Student: Which surface of the target, a bacterial hydrogenase maturation protease, does this minibinder cover?

The target sequence is MIPVSVVRPTCCESILTDLLIVGVGNLLMGDDGAGLRVIERLRGEILPEGVRLEDAGLCGLGLLDIWRGHRKVWLIDAVNVAGGCPGEVRWLPAQAVPRVERFDAHGGLEAVLTLAAELGELPEELELLAIVPEQVAPGQRLSAACARAVEAAVGMVLERLA

The starting binder is SEREEEAEAIVDELLYRLSRPSLERFARFLERKFRGMSEEEKRELLRRIVGILSDGSRRLARVVERLFREVEERLREERRRR

The predicted pose of the binder on its target:
């Protein structure tokens, strides 16, 4: 007879329900900081147990360590998407991340995701909450469109968590 | 030109400094991967990483090469202290 404690899926359930939400970007480059702004806003919210927030910063290489052990990961990032309007927010599969040509911005995110796939280090479930930037230029201020987008993104995250 | 090379070095240093927290996380990833690897396996890993990153950002690739050397040195120092 196997004890119920051995079958207690609470350990497996905790692992399966663990969610990491990670912001990527550069706070010094206008709208390129939008994903990090969403993380900062979420830190002020009450989140379900098992949800962690992290700031991966300018260079997404840290993702390979940050997401270790997490089955489900949501990335939040300012990215241009085909047909997207500035300020638009949408959920995308991670493989839809476009290459970034700009100096320093998310210059390596697509490459980091490619590297993770090549090394077998991708989370089982990886999604992107994409914020379409309007202005990526030196400066700490978001455009009006992206300031509204950050608030919308917070709402979309909270809705999906409910 | 010499001016262009100096500018690249300045930008590389800036990127390295601005990315420091993320690079320390990547260093931990590298340390875990290095466990049990031969020197040839480490070189092959570096070549794969640099190759992938160079498609997207040659600066990021150079930053990673620099970090790779730092990680190797840290591990050598740890072994000498034992």
């Amino acid at each position: 007879m196997i004890p119920v404690s051995v079958v207690r899926p609470t350990c497996c359930e905790s692992i399966l329900t663990d969610l990491l939400i990670v912001g990527v970007g550069n706070l010094l480059m206008g709208d390129d900081g939008a994903g990090l702004r969403v993380i900062e806003r979420l830190r002020g919210e009450i989140l379900p147990e098992g949800v962690r927030l992290e700031d991966a910063g300018l260079c997404g290489l840290g993702l390979l360590d940050i997401w270790r052990g997490h089955r489900k990961v949501w990335l939040i990032d300012a990215v241009n998407v085909a047909g997207g309007c500035p300020g638009e927010v949408r959920w995308l599969p991670a493989q839809a991340v476009p290459r970034v040509e700009r100096f320093d911005a998310h210059g390596g995110l697509e490459a980091v995701l490619t590297l993770a796939a090549e090394l077998g280090e991708l989370p089982e479930e990886l999604e992107l909450l994409a914020i379409v930037p309007e202005q990526v230029a030196p400066g700490q201020r978001l455009s009006a469109a992206c300031a509204r987008a950050v608030e919308a993104a917070v709402g979309m995250v909270l809705e999906r968590l409910a | 030109s010499e001016r262009e090379e100096e500018a690249e070095a300045i930008v590389d240093e800036l990127l390295y400094r601005l990315s420091r927290p993320s690079l320390e996380r990547f260093a931990r990833f590298l340390e875990r991967k290095f466990r049990g690897m031969s020197e040839e396996e480490k070189r092959e890993l570096l070549r794969r990483i640099v190759g992938i990153l160079s498609d997207g950002s040659r600066r990021l690739a150079r930053v990673v090469e620099r970090l790779f050397r730092e990680v190797e040195e840290r591990l050598r120092e740890e072994r000498r202290r034992r």

Tutor: Its helices cover a leucine-rich patch, including target Leu61, Leu64, Leu115 and Leu119, bordered by a glycine-rich loop and the acidic Asp65 and Glu121. All structures and binding effects here are computed predictions, not laboratory measurements.

Student: What do the binder replacements S22E and D55A do?

Tutor: They are predicted to be beneficial, and this candidate becomes the baseline for further changes. Binder Ser22 touches target Cys59 and hydrogen-bonds to the Gly62 backbone; the longer Glu22 lies along target Gly57 to Cys59 and bonds to the Leu58 backbone. Binder Ala55 makes a backbone hydrogen bond to target Arg99, which Asp55 only grazes. Either replacement could be responsible.

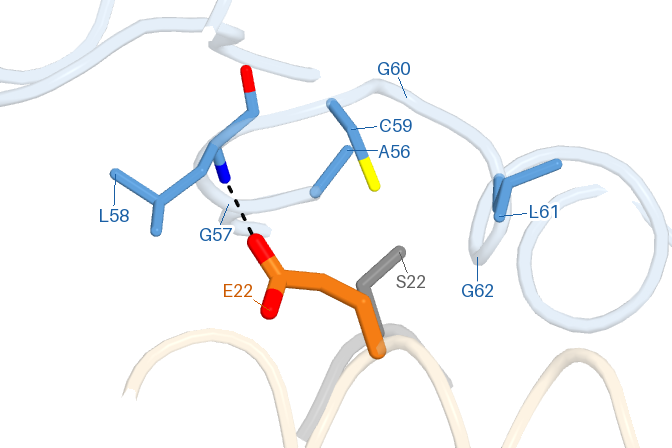
S22E beside target Ala56 to Gly62, with the old side chain gray, the new one orange and target residues blue. Only one of the repeated predictions is pictured each time, with dashes for its possible hydrogen bonds; a bond that most other predictions lack is treated as absent in the text.

Student: And L53F with G56A?

Tutor: This candidate comes out ahead in the prediction and becomes the baseline. Binder Leu53 meets target Ala111 and Leu115, whereas Phe53 meets Leu61, Ala111 and Val112, perhaps filling that nonpolar space better. Binder position 56 stays marginal, while Glu22 gains hydrogen bonds to the backbone of target Gly60 and Leu61. The credit belongs to the pair.

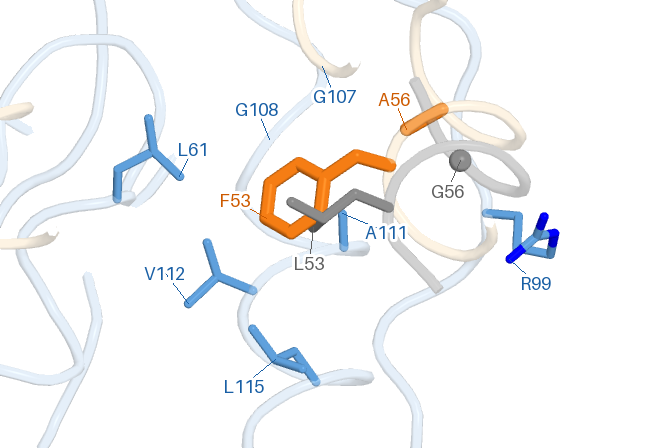
L53F and G56A near target Leu61, Gly107, Ala111 and Val112.

Student: What about F29Q, R32A, I52N and S57A?

Tutor: The modelled interface deteriorates sharply, leaving no reliable placement. In the baseline, binder Phe29 covers target Leu64 and Leu119, and binder Ile52 covers target Ala111, Thr114 and Leu115. Polar amides probably suit those surfaces poorly. The alanines also remove side chains that bond to target Asp65 and Asp104.

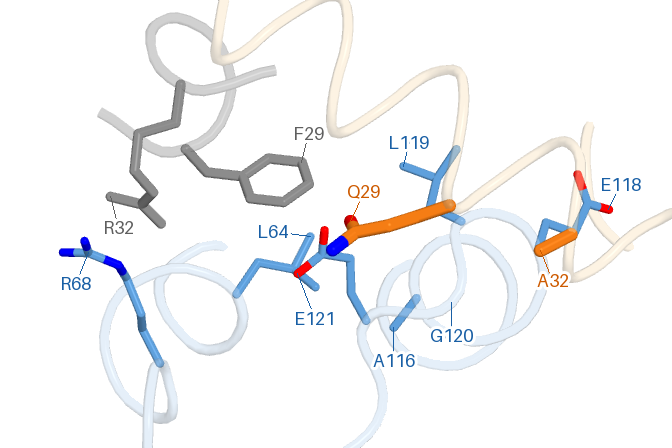
F29Q and R32A, laid onto the baseline pose, near target Leu64, Arg68 and Leu119.

Student: How do F26I and F29K fare?

Tutor: They are predicted to be strongly deleterious, and the new contacts are uncertain. Binder Phe26 rests against target Leu61, Leu64 and Leu115. Removing both rings and putting a charge beside those leucines plausibly undermines the hydrophobic center.

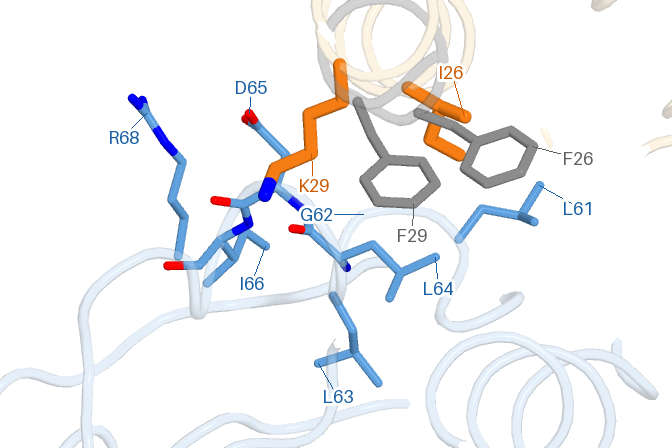
F26I and F29K, laid onto the baseline pose, near target Leu61, Leu64 and Asp65.

Student: What happens with L14M, L18E, S54A and R82Q?

Tutor: The predicted effect is neutral, so the baseline stays. None of these positions holds a steady target contact before or after. Binder Glu22 loses its contacts with target Cys59 and Gly60, without evident cost.

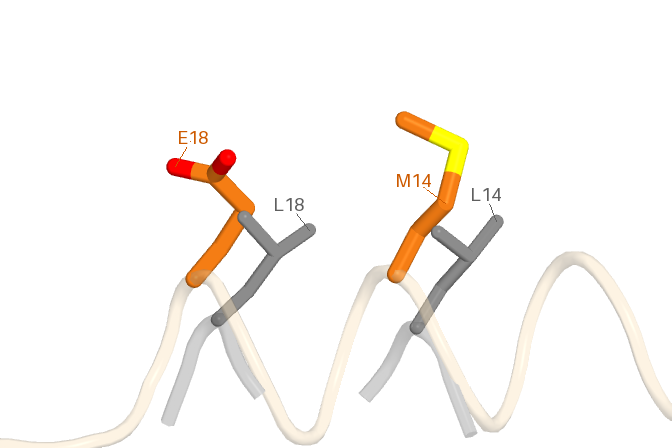
L14M and L18E, with no target residue close enough to draw.

Student: And R25D with I52V?

Tutor: Expect a far weaker binder, with no dependable pose. Binder Arg25 lies against target Gly62 and Ile66 and forms a salt bridge with Asp65, which an aspartate would probably repel. Valine also shortens the side chain facing target Leu115.

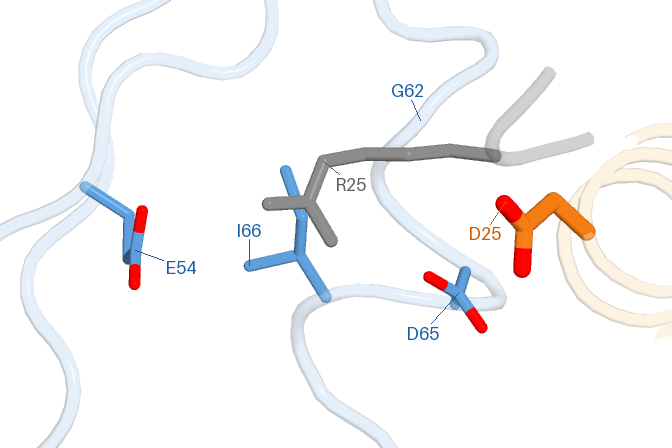
R25D, laid onto the baseline pose, near target Glu54, Gly62, Asp65 and Ile66.

Student: What of E22S, F29L, I52V and A55D?

Tutor: That candidate falls far behind in the prediction and cannot be placed confidently. Serine is probably too short to reproduce binder Glu22's hydrogen bonds to the target backbone from Leu58 to Leu61. Two hydrophobic contact residues shrink too, so the blame cannot be assigned.

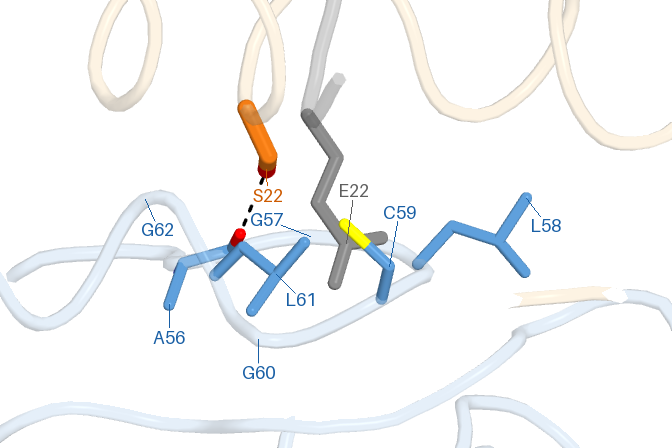
E22S beside target Ala56 to Gly62.

Student: How about R3S, L18E, S19L and F34L?

Tutor: The modelled interface improves, and all four enter the baseline. Binder Ser19 only brushes target Leu58, while Leu19 packs against Leu58 and Cys59, plausibly extending the nonpolar contact. Binder Glu18 now reaches target Leu58 too, although L18E also appears in an earlier neutral candidate. Binder positions 3 and 34 remain out of steady contact, and binder Val64 lets go of target Leu61.

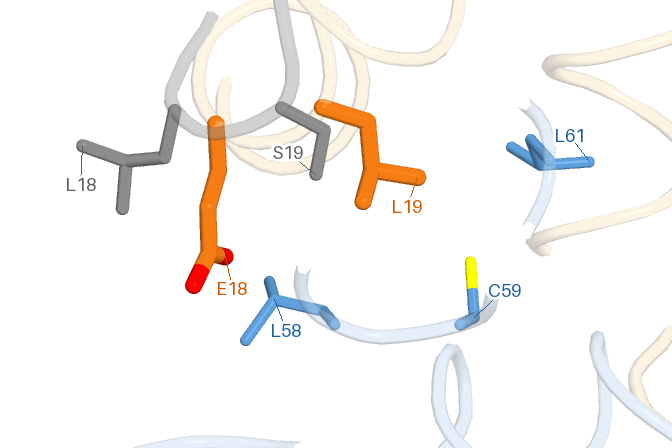
S19L and L18E near target Leu58, Cys59 and Leu61.

Student: What follows from E22M, F26W, R32H and K33Q?

Tutor: A much weaker binder is expected, with its position unresolved. Methionine cannot reproduce glutamate's hydrogen bonds to the target loop, and tryptophan may crowd the leucines. The salt bridges from binder Arg32 and Lys33 to target Asp65 and Glu121 are presumably lost too.

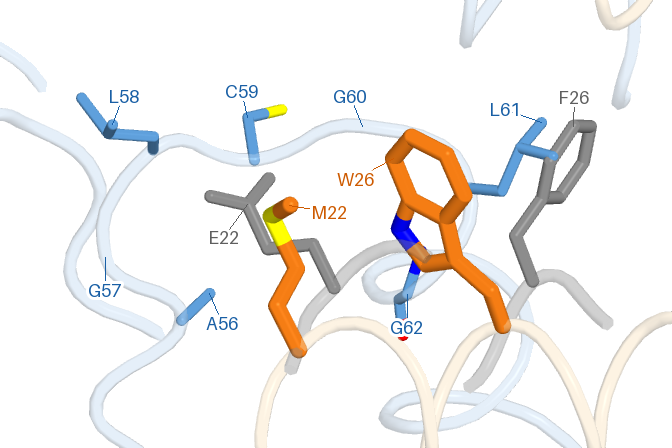
E22M and F26W beside target Ala56 to Gly62.

Student: And K33Y, E44R, A55P and R59S?

Tutor: They come out level in the prediction and are not kept. Binder Tyr33 packs against target Leu119 and Glu121, giving up lysine's salt bridge to the latter. The other positions have little or no target contact either way.

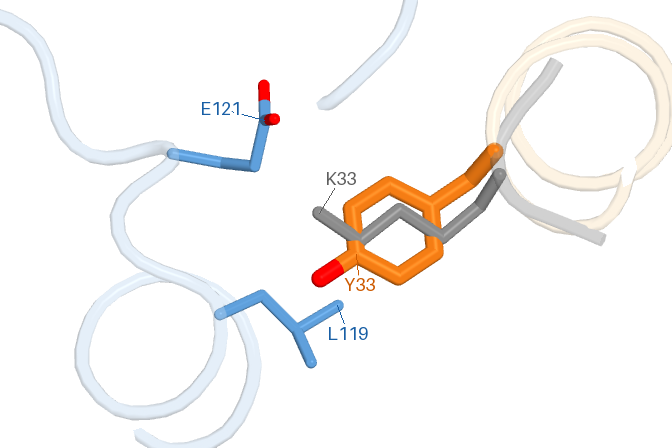
K33Y near target Leu119 and Glu121.

Student: What do R25L, F29M, K33Y and R59I do?

Tutor: Together they are predicted to be severely deleterious, and no trustworthy pose emerges. Since K33Y is tolerated in the previous candidate, suspicion falls more on losing binder Arg25's pairing with target Asp65 and binder Phe29's ring over the target leucines.

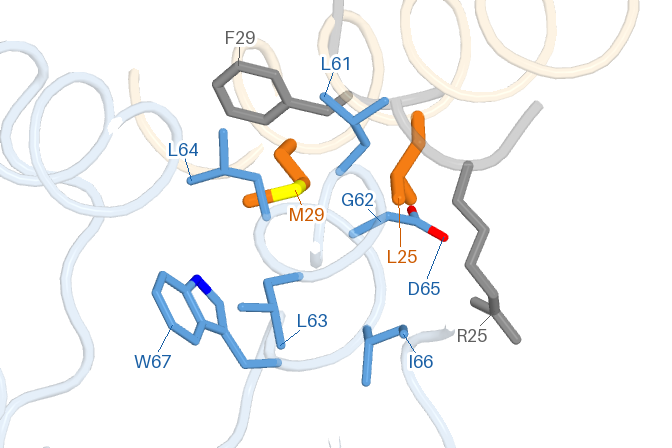
R25L and F29M, laid onto the baseline pose, near target Gly62, Leu64 and Asp65.

Student: How does E18T with K33Q compare?

Tutor: The modelled interface holds steady, and so does the baseline. Binder Thr18 only skims target Leu58, where glutamate packs. Binder Gln33 exchanges the salt bridge with target Glu121 for a hydrogen bond, again suggesting that this charge is dispensable.

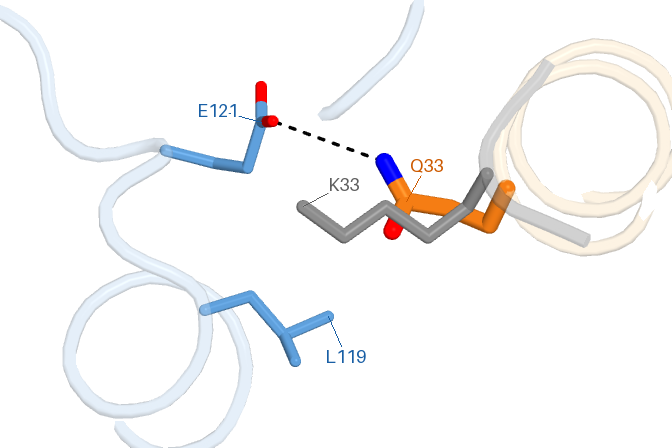
K33Q near target Leu119 and Glu121.

Student: And R25K with R28L?

Tutor: This pair comes out behind in the prediction. Binder Lys25 still touches target Gly62 and Ile66, and binder Leu28 rests on target Asp65, but both arginines' salt bridges to Asp65 vanish. Binder Glu22 also loses its bonds to target Gly60 and Leu61. Positive charge alone may not substitute for arginine's reach and geometry.

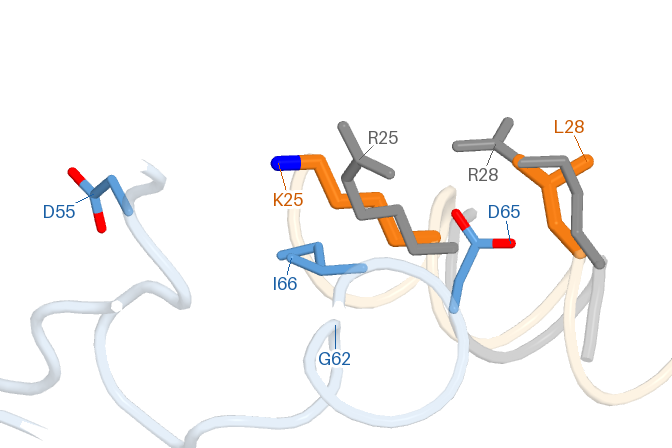
R25K and R28L near target Gly62, Asp65 and Ile66.

Student: What about E22L and R28Y?

Tutor: The candidate is expected to be a much weaker binder, and its placement is unclear. Leucine's side chain cannot accept hydrogen bonds from the target loop, and tyrosine lacks the charge to pair with target Asp65. Both losses may contribute.

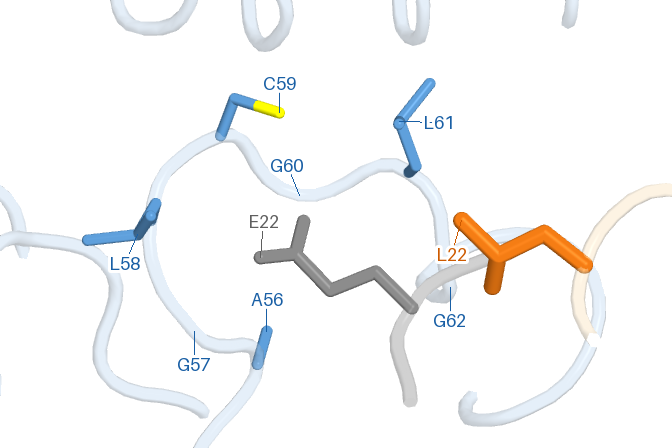
E22L, laid onto the baseline pose, beside target Ala56 to Gly62.

Student: How do L23M, R32K, K33M and A56Y fare?

Tutor: They are predicted to be deleterious, despite added contacts. Binder Met23 settles against target Leu61, binder Tyr56 extends beyond target Gly107 to Glu110 and Ala111, and binder Arg25 gains a salt bridge to target Glu54. However, binder Lys32 loses the bridge to target Asp65 while staying near the positive Arg68, and binder Met33 scarcely reaches target Leu119 and Glu121. Those losses may outweigh the gains.

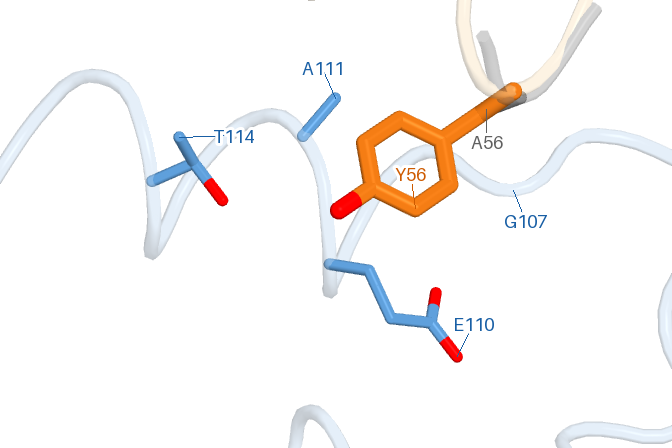
A56Y near target Gly107, Glu110, Ala111 and Thr114.

Student: And R43E with R59S?

Tutor: The prediction is neutral, and the baseline stands. Neither position steadily touches the target, before or after. Elsewhere, binder Leu15 picks up target His106, while binder Phe26 loses target Leu61.

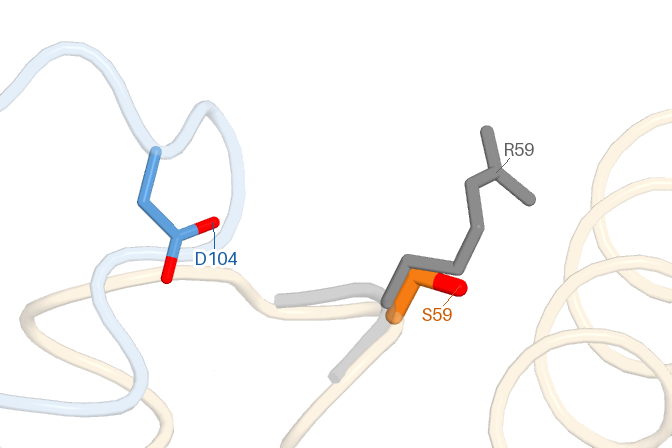
R59S near target Asp104.

Student: What happens with R28A, I52V, A56G and L60Y?

Tutor: The modelled interface deteriorates. The smaller residues give up, respectively, the salt bridge to target Asp65 and packing against target Leu115 and Gly107. Binder Tyr60 reaches target Cys59 and Ala105, replacing leucine's glancing contacts, but binder Leu19 loses Cys59. The new ring apparently does not compensate.

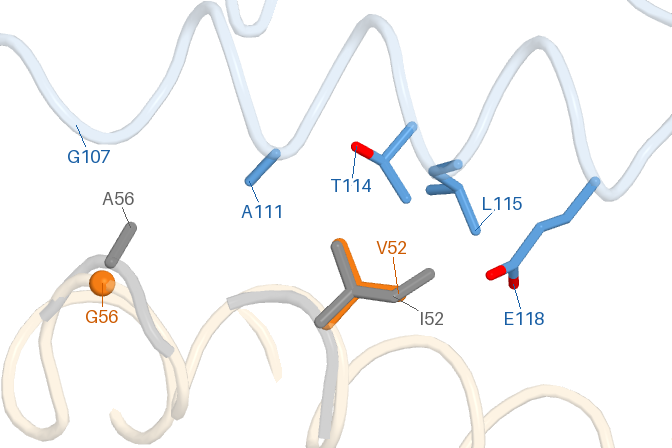
I52V and A56G near target Gly107, Ala111, Thr114 and Leu115.

Student: Which design is best overall?

Tutor: The one carrying R3S, L18E, S19L, S22E, F34L, L53F, D55A and G56A. It comes out far ahead of the start in the prediction, with a confidently modelled interface.

Its sequence is SESEEEAEAIVDELLYRELRPELERFARFLERKLRGMSEEEKRELLRRIVGIFSAASRRLARVVERLFREVEERLREERRRR

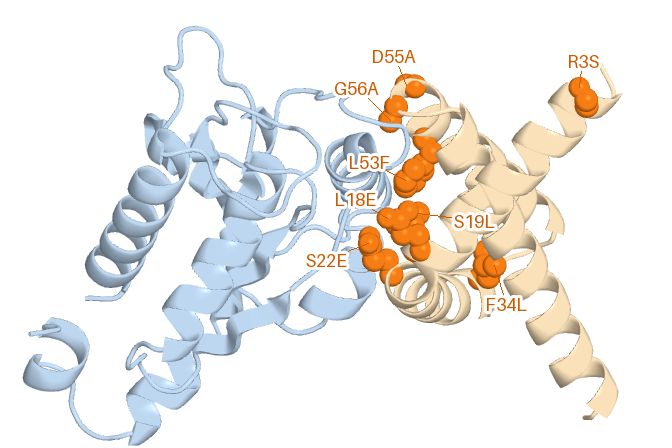
The whole final complex, with the target pale blue, the binder pale orange and side chains that differ from the start as orange spheres.

Student: So what does this target want from a binder?

Tutor: The predictions favor a hydrophobic center, with binder Phe26, Phe29, Ile52 and Phe53 covering the target's leucine patch and Ala111. At the target loop, they favor binder Glu22 bonding to the backbone from Leu58 to Leu61, with binder Leu19 packing alongside. They also favor arginines at binder positions 25, 28 and 32 around target Asp65. Binder position 33 tolerates tyrosine or glutamine, and changes confined to positions away from the interface make little difference.

They disfavor shrinking the central side chains or making them polar, removing the carboxylate of binder Glu22, and trading away those arginines, even for lysine. Because every candidate combines replacements, each single-position preference remains an inference.